The binder covers a patch of a bacterial HIT family protein where a short strand and its flanking loops lie beside a helix, mixing glutamates with nonpolar side chains. The binder is a nanobody, with binding loops CDR1, CDR2 and CDR3. All structures and binding outcomes here come from computation, not experiment.

Target: MSNCVFCNISEESIINEYKHFFIIRDSSPVTSLHSLVIPKRHIVSYFECNKNEYEEIPLVLHTQKTELKLTDNSITGFNIGMNIGEDAGQTIFHFHIHIIPRRKGDIDNPRGGIRGVIPDKQKY

Starting nanobody: QVQLVESGGALVQPGGSLRLSCAASGFTVSDYGMRWYRQAPGKEREWVAGMISDIDYTSYEDSVKGRFTISRDDARNTVYLQMNSLKPEDTAVYYCNVYVGGRYWGQGTQVTVSS

Modelled complex:
């Protein structure tokens, strides 16, 4: 997939590397240190992972949480998620997981979190 | 200041063994993921092995799995790469790598496997 931006990640953009995944910062961050977990293999969604990729994801997420908190001790929470399919807002069809660090007071009313993918449904 | 210094590279015969060292300063190796890369002449630098810091989990590029072992000595703040059953295709400059607020490399150590 030579024209896929995630198949052609520059070495200087890679902040961490695992057996099956790269880590980069999002170029349009939601919060400071917003990171992407990107498989080395070109697959479109989480559901196309092989067994070894599936098994590494929890390890990658745990490690990235730890390293982010060491980098910025003001981080007090995370939103972690993925967009699968155009109707869920996927725009790059190379699978990636968003890790979005959250901090006290970064918005006025964070209740509901991920429910805000439908803005009128965030509050409850 | 973050610094990584590799050592232990040598000329060895096929089937031989070497242990590479990566002495770290400016951070604690047990707090961060540590990685080994290698770069053969005329090729891109490639990931070889990694160690996940807060669980005792290691992973390896397929061509070295079963032959190479990454480990660490927290008292010496040092990461190792034990390389067994060396092959000519393992000939490369070997680098250790860490991300600590930025991506850092050592200066590399040359491993040459030749008959």
């Amino acid at each position: 997939m030579s024209n896929c931006v995630f198949c052609n990640i520059s070495e200087e953009s890679i902040i961490n590397e695992y057996k099956h995944f790269f880590i980069i910062r999002d170029s349009s961050p939601v919060t400071s240190l917003h990171s992407l977990v990107i498989p080395k293999r070109h697959i479109v969604s989480y559901f196309e992972c092989n067994k070894n990729e599936y098994e590494e994801i929890p390890l990658v997420l745990h490690t990235q949480k730890t390293e982010l908190k060491l980098t910025d001790n003001s981080i007090t929470g995370f939103n972690i998620g993925m967009n699968i399919g155009e109707d869920a807002g996927q725009t790059i069809f190379h699978f990636h997981i968003h890790i979005i660090p959250r901090r006290k007071g970064d918005i006025d009313n964070p209740r509901g979190g991920i429910r805000g993918v439908i803005p009128d449904k965030q509050k409850y | 200041q973050v610094q990584l210094v590799e050592s232990g590279g040598a000329l060895v015969q096929p089937g031989g063994s070497l242990r590479l060292s990566c002495a770290a300063s400016g951070f604690t190796v047990s707090d961060y993921g540590m990685r080994w890369y290698r770069q053969a002449p005329g090729k891109e630098r490639e990931w070889v092995a990694g160690m996940i810091s807060d669980i005792d989990y290691t992973s390896y590029e397929d061509s070295v799995k079963g032959r190479f072992t990454i480990s660490r000595d927290d008292a010496r703040n040092t990461v190792y790469l034990q390389m067994n059953s060396l092959k000519p295709e393992d000939t490369a400059v070997y680098y250790c790598n860490v991300y600590v607020g930025g991506r850092y490399w050592g200066q590399g150590t040359q491993v040459t496997v030749s008959s």

Numbering runs sequentially along each chain, not by an antibody scheme. Swaps are always in the nanobody, and each mutant is made from and compared with the working design, the best so far.

## Mutant 1

Problem: Y32 in CDR1 packs against target E67 and L70, while R103 in CDR3 touches target I14 and hydrogen-bonds to the backbone of E11 and I14. What does Y32W/R103K do?

Solution: The pair is predicted to boost binding and enters the working design. W32 keeps the same partners, while K103 retains only the E11 bond. The larger ring may cover the helix better, but neither swap is tested alone.

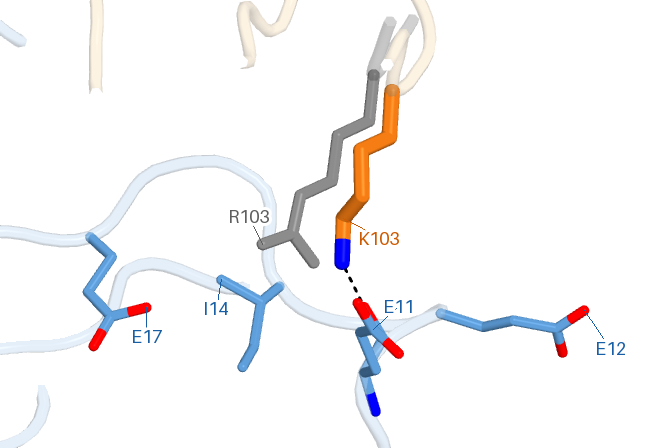
R103K near target E11, E12, I14 and E17, with the old side chain gray, the new one orange and target residues blue. The close-ups each come from a single predicted structure, whose polar contacts are dashed; a bond that most other predictions lack is treated as absent in the text.

## Mutant 2

Problem: W32 rests on target E67 and L70, and S53 in CDR2 grazes target T63. How does W32L/S53L fare?

Solution: It is expected to hurt. The leucines keep those contacts, and binder R35 gains a salt bridge to target E67, but binder G33 loses its backbone bond to E67. A smaller residue at 32 may seat the loop differently.

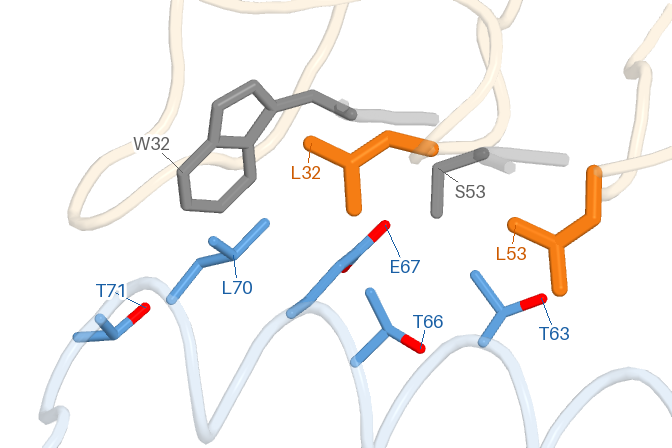
W32L/S53L beside target T63, T66, E67, L70 and T71.

## Mutant 3

Problem: Y57 in CDR2 lies against target L59, and K103 bonds to the target's E11 backbone. What follows from Y57G/K103R?

Solution: Predicted binding diminishes. R103 regains the target I14 bond, but G57 has no lasting contact. Glycine may loosen CDR2, though either swap could be responsible.

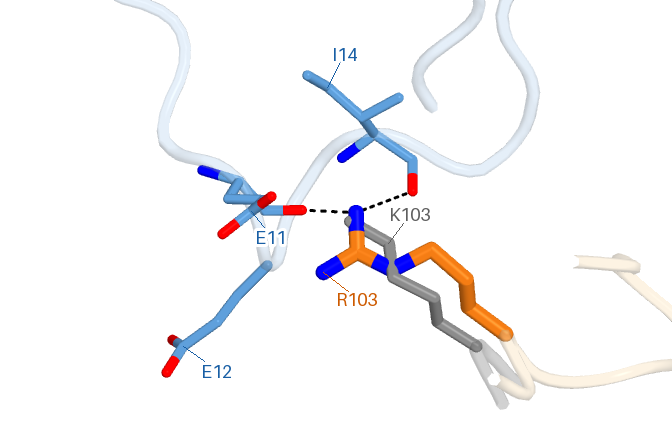
K103R with target E11, E12 and I14.

## Mutant 4

Problem: R35 in CDR1 packs against target E17, and D54 in CDR2 hydrogen-bonds to target T66. What about R35L/D54H?

Solution: This is expected to hurt badly. No reliable binding pose emerges, so new contacts are unknown. Removing a positive charge beside a glutamate is one plausible cause.

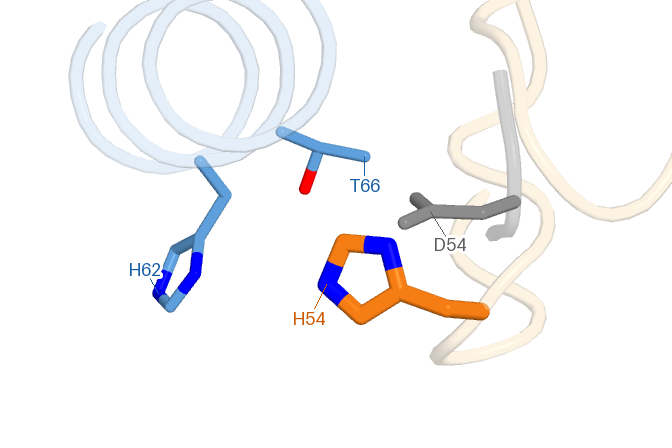
D54H near target H62 and T66.

## Mutant 5

Problem: What happens when R35, which lies against target E17, changes alone in R35V?

Solution: The swap is predicted to diminish binding sharply, leaving no dependable pose. This isolates position 35, where valine probably lacks the reach and charge to suit an acidic surface.

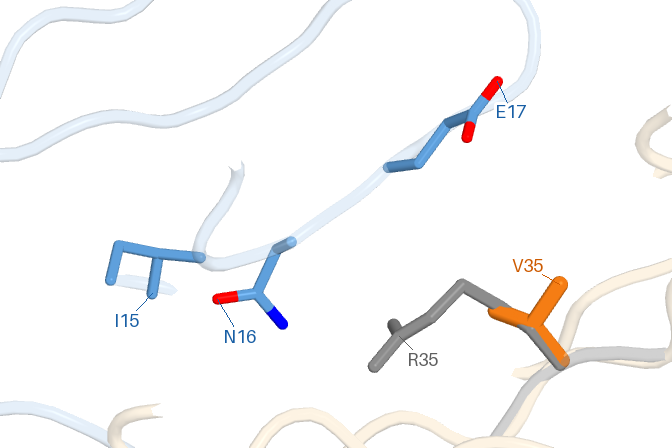
R35V laid onto the earlier design's pose, near target I15, N16 and E17.

## Mutant 6

Problem: R35 meets target E17, and Y57 meets target L59. How does R35G/Y57R compare?

Solution: It is expected to hurt greatly, and its placement is uncertain. Losing R35 could suffice, and an arginine at 57 apparently cannot compensate.

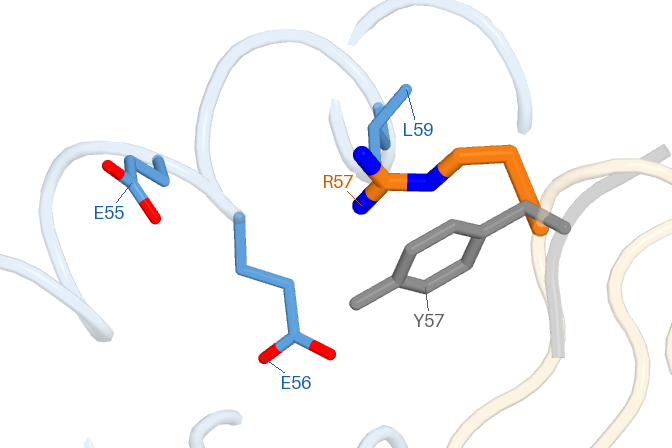
Y57R laid onto the earlier design's pose, near target E55, E56 and L59.

## Mutant 7

Problem: R35 contacts target E17, while Y99 in CDR3 packs against target I15. What is the effect of R35Q/Y99T?

Solution: Predicted binding falls steeply, with no trustworthy pose. Glutamine is polar but uncharged, which fits a need for arginine, though losing the ring at 99 may contribute.

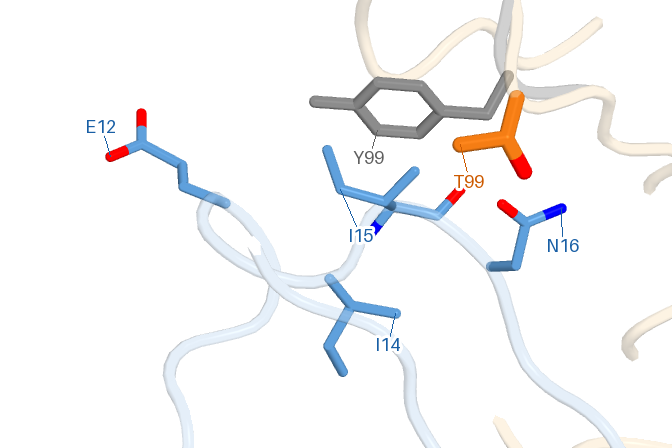
Y99T laid onto the earlier design's pose, near target E12, I14, I15 and N16.

## Mutant 8

Problem: Y99 covers target I15, and K103 bonds to the target's E11 backbone. What does Y99I/K103N do?

Solution: Together they are expected to hurt severely, and no convincing pose forms. CDR3 gives up both a ring and a long, positive side chain, either of which may anchor it.

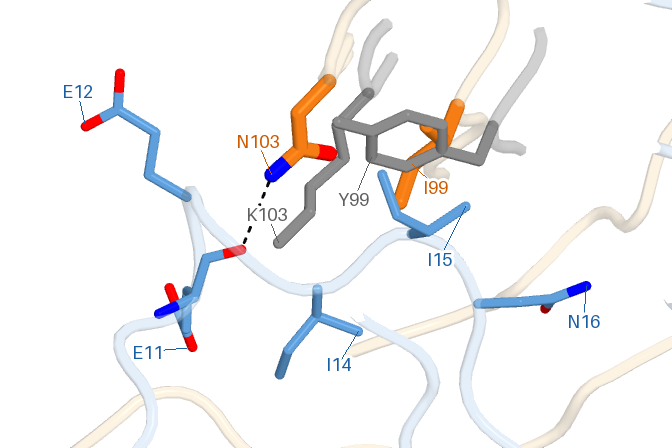
Y99I/K103N with target E11, E12, I14, I15 and N16.

## Mutant 9

Problem: Y57 packs against target L59. Where does Y57A leave the design?

Solution: Predicted binding is about unchanged, so the working design stays. A57 only brushes L59, while binder R35 gains a bond to the target's E17 backbone. The ring at 57 seems dispensable.

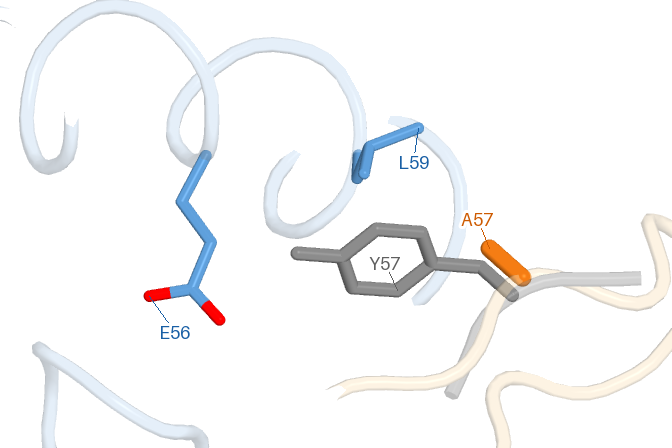
Y57A beside target E56 and L59.

## Mutant 10

Problem: Y99 sits against target I15. How does the larger ring of Y99W fare?

Solution: It is predicted to diminish binding. W99 still packs against I15, but binder D31 loses touch with target L70. The extra bulk may shift the nanobody, though the contacts give no clear explanation.

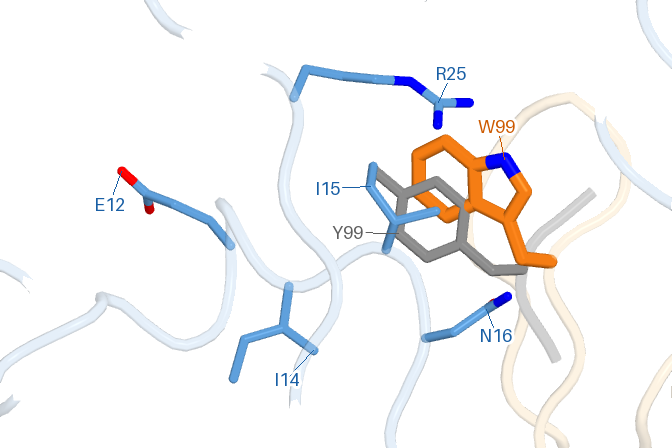
Y99W among target E12, I14, I15, N16 and R25.

## Mutant 11

Problem: D31 in CDR1 packs against target L70, and S53 grazes target T63. What comes of D31E/S53D?

Solution: The pair is expected to hurt. E31 barely reaches L70, and D53 makes no stable contact. Added negative charge near target E67 may be unwelcome.

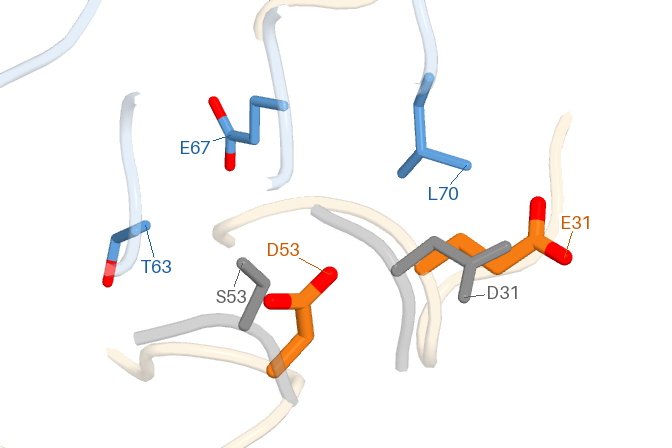
D31E/S53D near target T63, E67 and L70.

## Mutant 12

Problem: Y57 touches target L59, and K103 bonds to the target's E11 backbone. What about Y57D/K103R?

Solution: This is predicted to diminish binding greatly, with no credible pose. It differs from the milder mutant 3 only at 57, which implicates aspartate, perhaps through repulsion by nearby target E56.

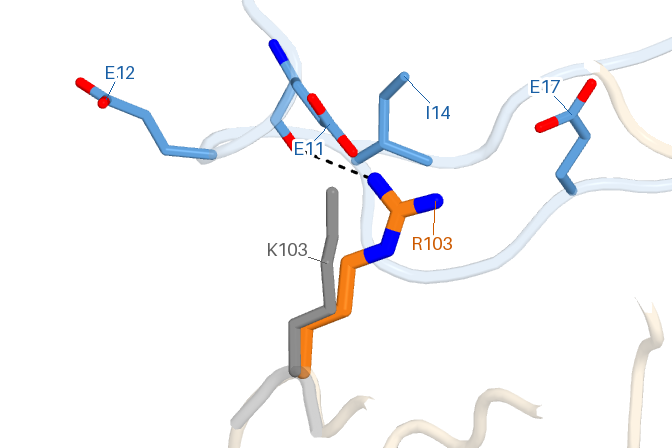
K103R with target E11, E12, I14 and E17.

## Mutant 13

Problem: I52 in CDR2 packs against target Y18, L59 and T63, and K103 bonds to the target's E11 backbone. How does I52M/K103E compare?

Solution: It is expected to hurt badly, leaving the pose unresolved. Charge reversal near target E11 and E12 is the likelier cause, although methionine is not tested separately.

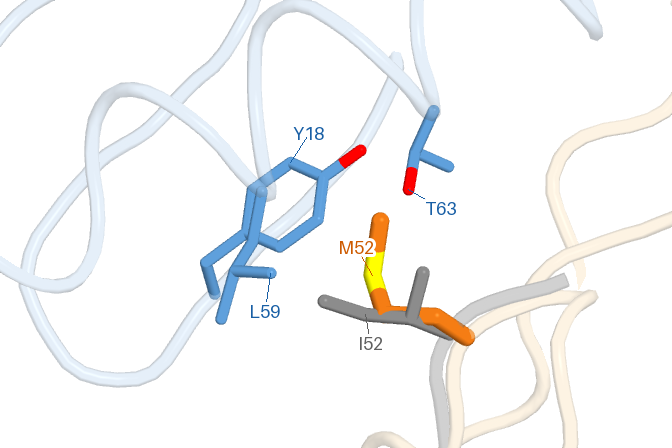
I52M laid onto the earlier design's pose, near target Y18, L59 and T63.

## Mutant 14

Problem: G33 in CDR1 hydrogen-bonds to target E67 through its backbone. What does G33S do?

Solution: This swap is expected to help and joins the working design. S33 keeps the backbone bond and adds side-chain bonds to target N16 and E67, although binder D31 slips away from target L70. The small hydroxyl probably helps by linking the target's strand and helix.

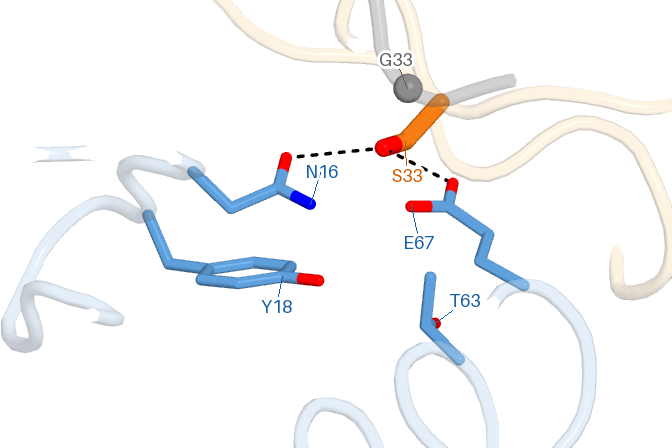
G33S among target N16, Y18, T63 and E67.

## Mutant 15

Problem: In the working design, D54 now hydrogen-bonds to target H62. What is the effect of D54V?

Solution: Little change in binding is predicted, and the swap is not kept. V54 loses the bond and only skims target T66, suggesting that this bond contributes little.

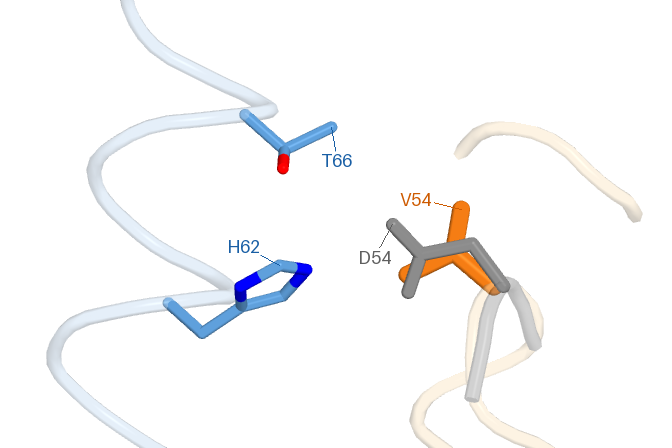
D54V beside target H62 and T66.

## Mutant 16

Problem: I52 lies against target Y18, L59 and T63, and D54 bonds to target H62. What follows from I52D/D54V?

Solution: The pair is expected neither to help nor to hurt, and is set aside. D52 hydrogen-bonds to target T63, and V54 packs against T66. New bonds from binder S53 to target E67 and binder Y57 to target E56 may offset the lost nonpolar packing.

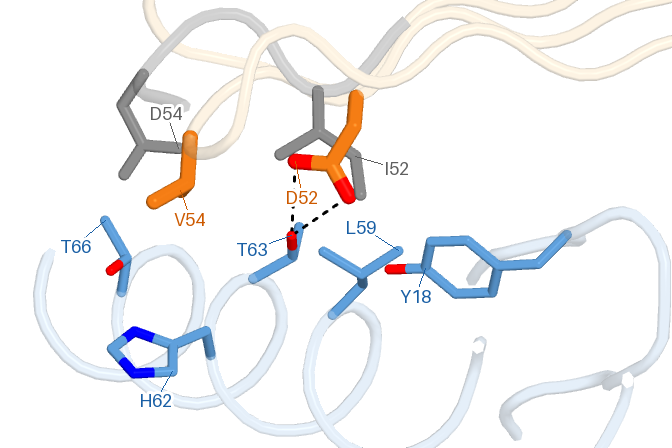
I52D/D54V with target Y18, L59, H62, T63 and T66.

## Mutant 17

Problem: D31 only brushes target L70, while I52 packs against target Y18, L59 and T63. How does D31L/I52L fare?

Solution: It is predicted to boost binding, and both swaps are kept. L31 lightly touches target E67 and L70, L52 packs against Y18 alone, and binder D54 gains a bond to target T66. Removing an acid near E67 may help, but the credit cannot be divided.

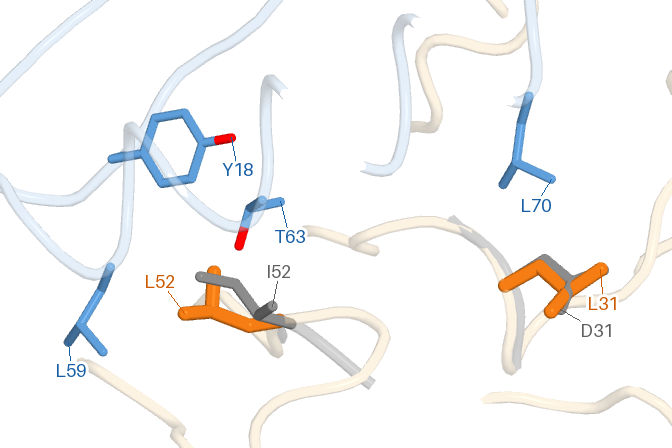
D31L/I52L near target Y18, L59, T63 and L70.

## What the target wants

The best design is mutant 17, carrying D31L/Y32W/G33S/I52L/R103K. It is predicted to bind far better than the starting nanobody, with a confidently modelled interface.

Final nanobody: QVQLVESGGALVQPGGSLRLSCAASGFTVSLWSMRWYRQAPGKEREWVAGMLSDIDYTSYEDSVKGRFTISRDDARNTVYLQMNSLKPEDTAVYYCNVYVGGKYWGQGTQVTVSS

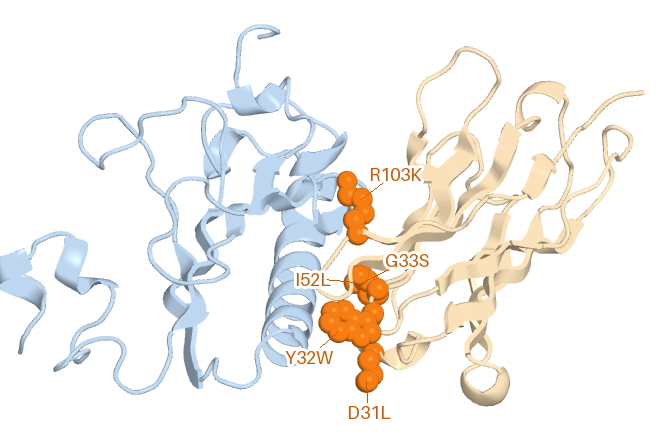
The final complex, with the target pale blue, the binder pale orange and side chains that differ from the start as orange spheres.

The predictions favor arginine at binder position 35, reaching target N16 and E17, and a small hydroxyl at 33, bonding to target E67. They favor tyrosine over tryptophan at 99, against target I15. Less certainly, because these changed in pairs, they favor tryptophan at 32 against target E67 and L70, a positive side chain at 103 near the target's E11 backbone, and leucines at 31 and 52. Framework residues Y37, W47, Y60 and D62 contact the target's E17 to K19 stretch but are never varied.

Binder positions 54 and 57 are more forgiving, accepting valine and alanine respectively. The predictions argue against replacing R35, stripping CDR3 of its ring and charge together, or introducing acids at 57 and probably 53 and 103, although aspartate at 52 is tolerated alongside V54.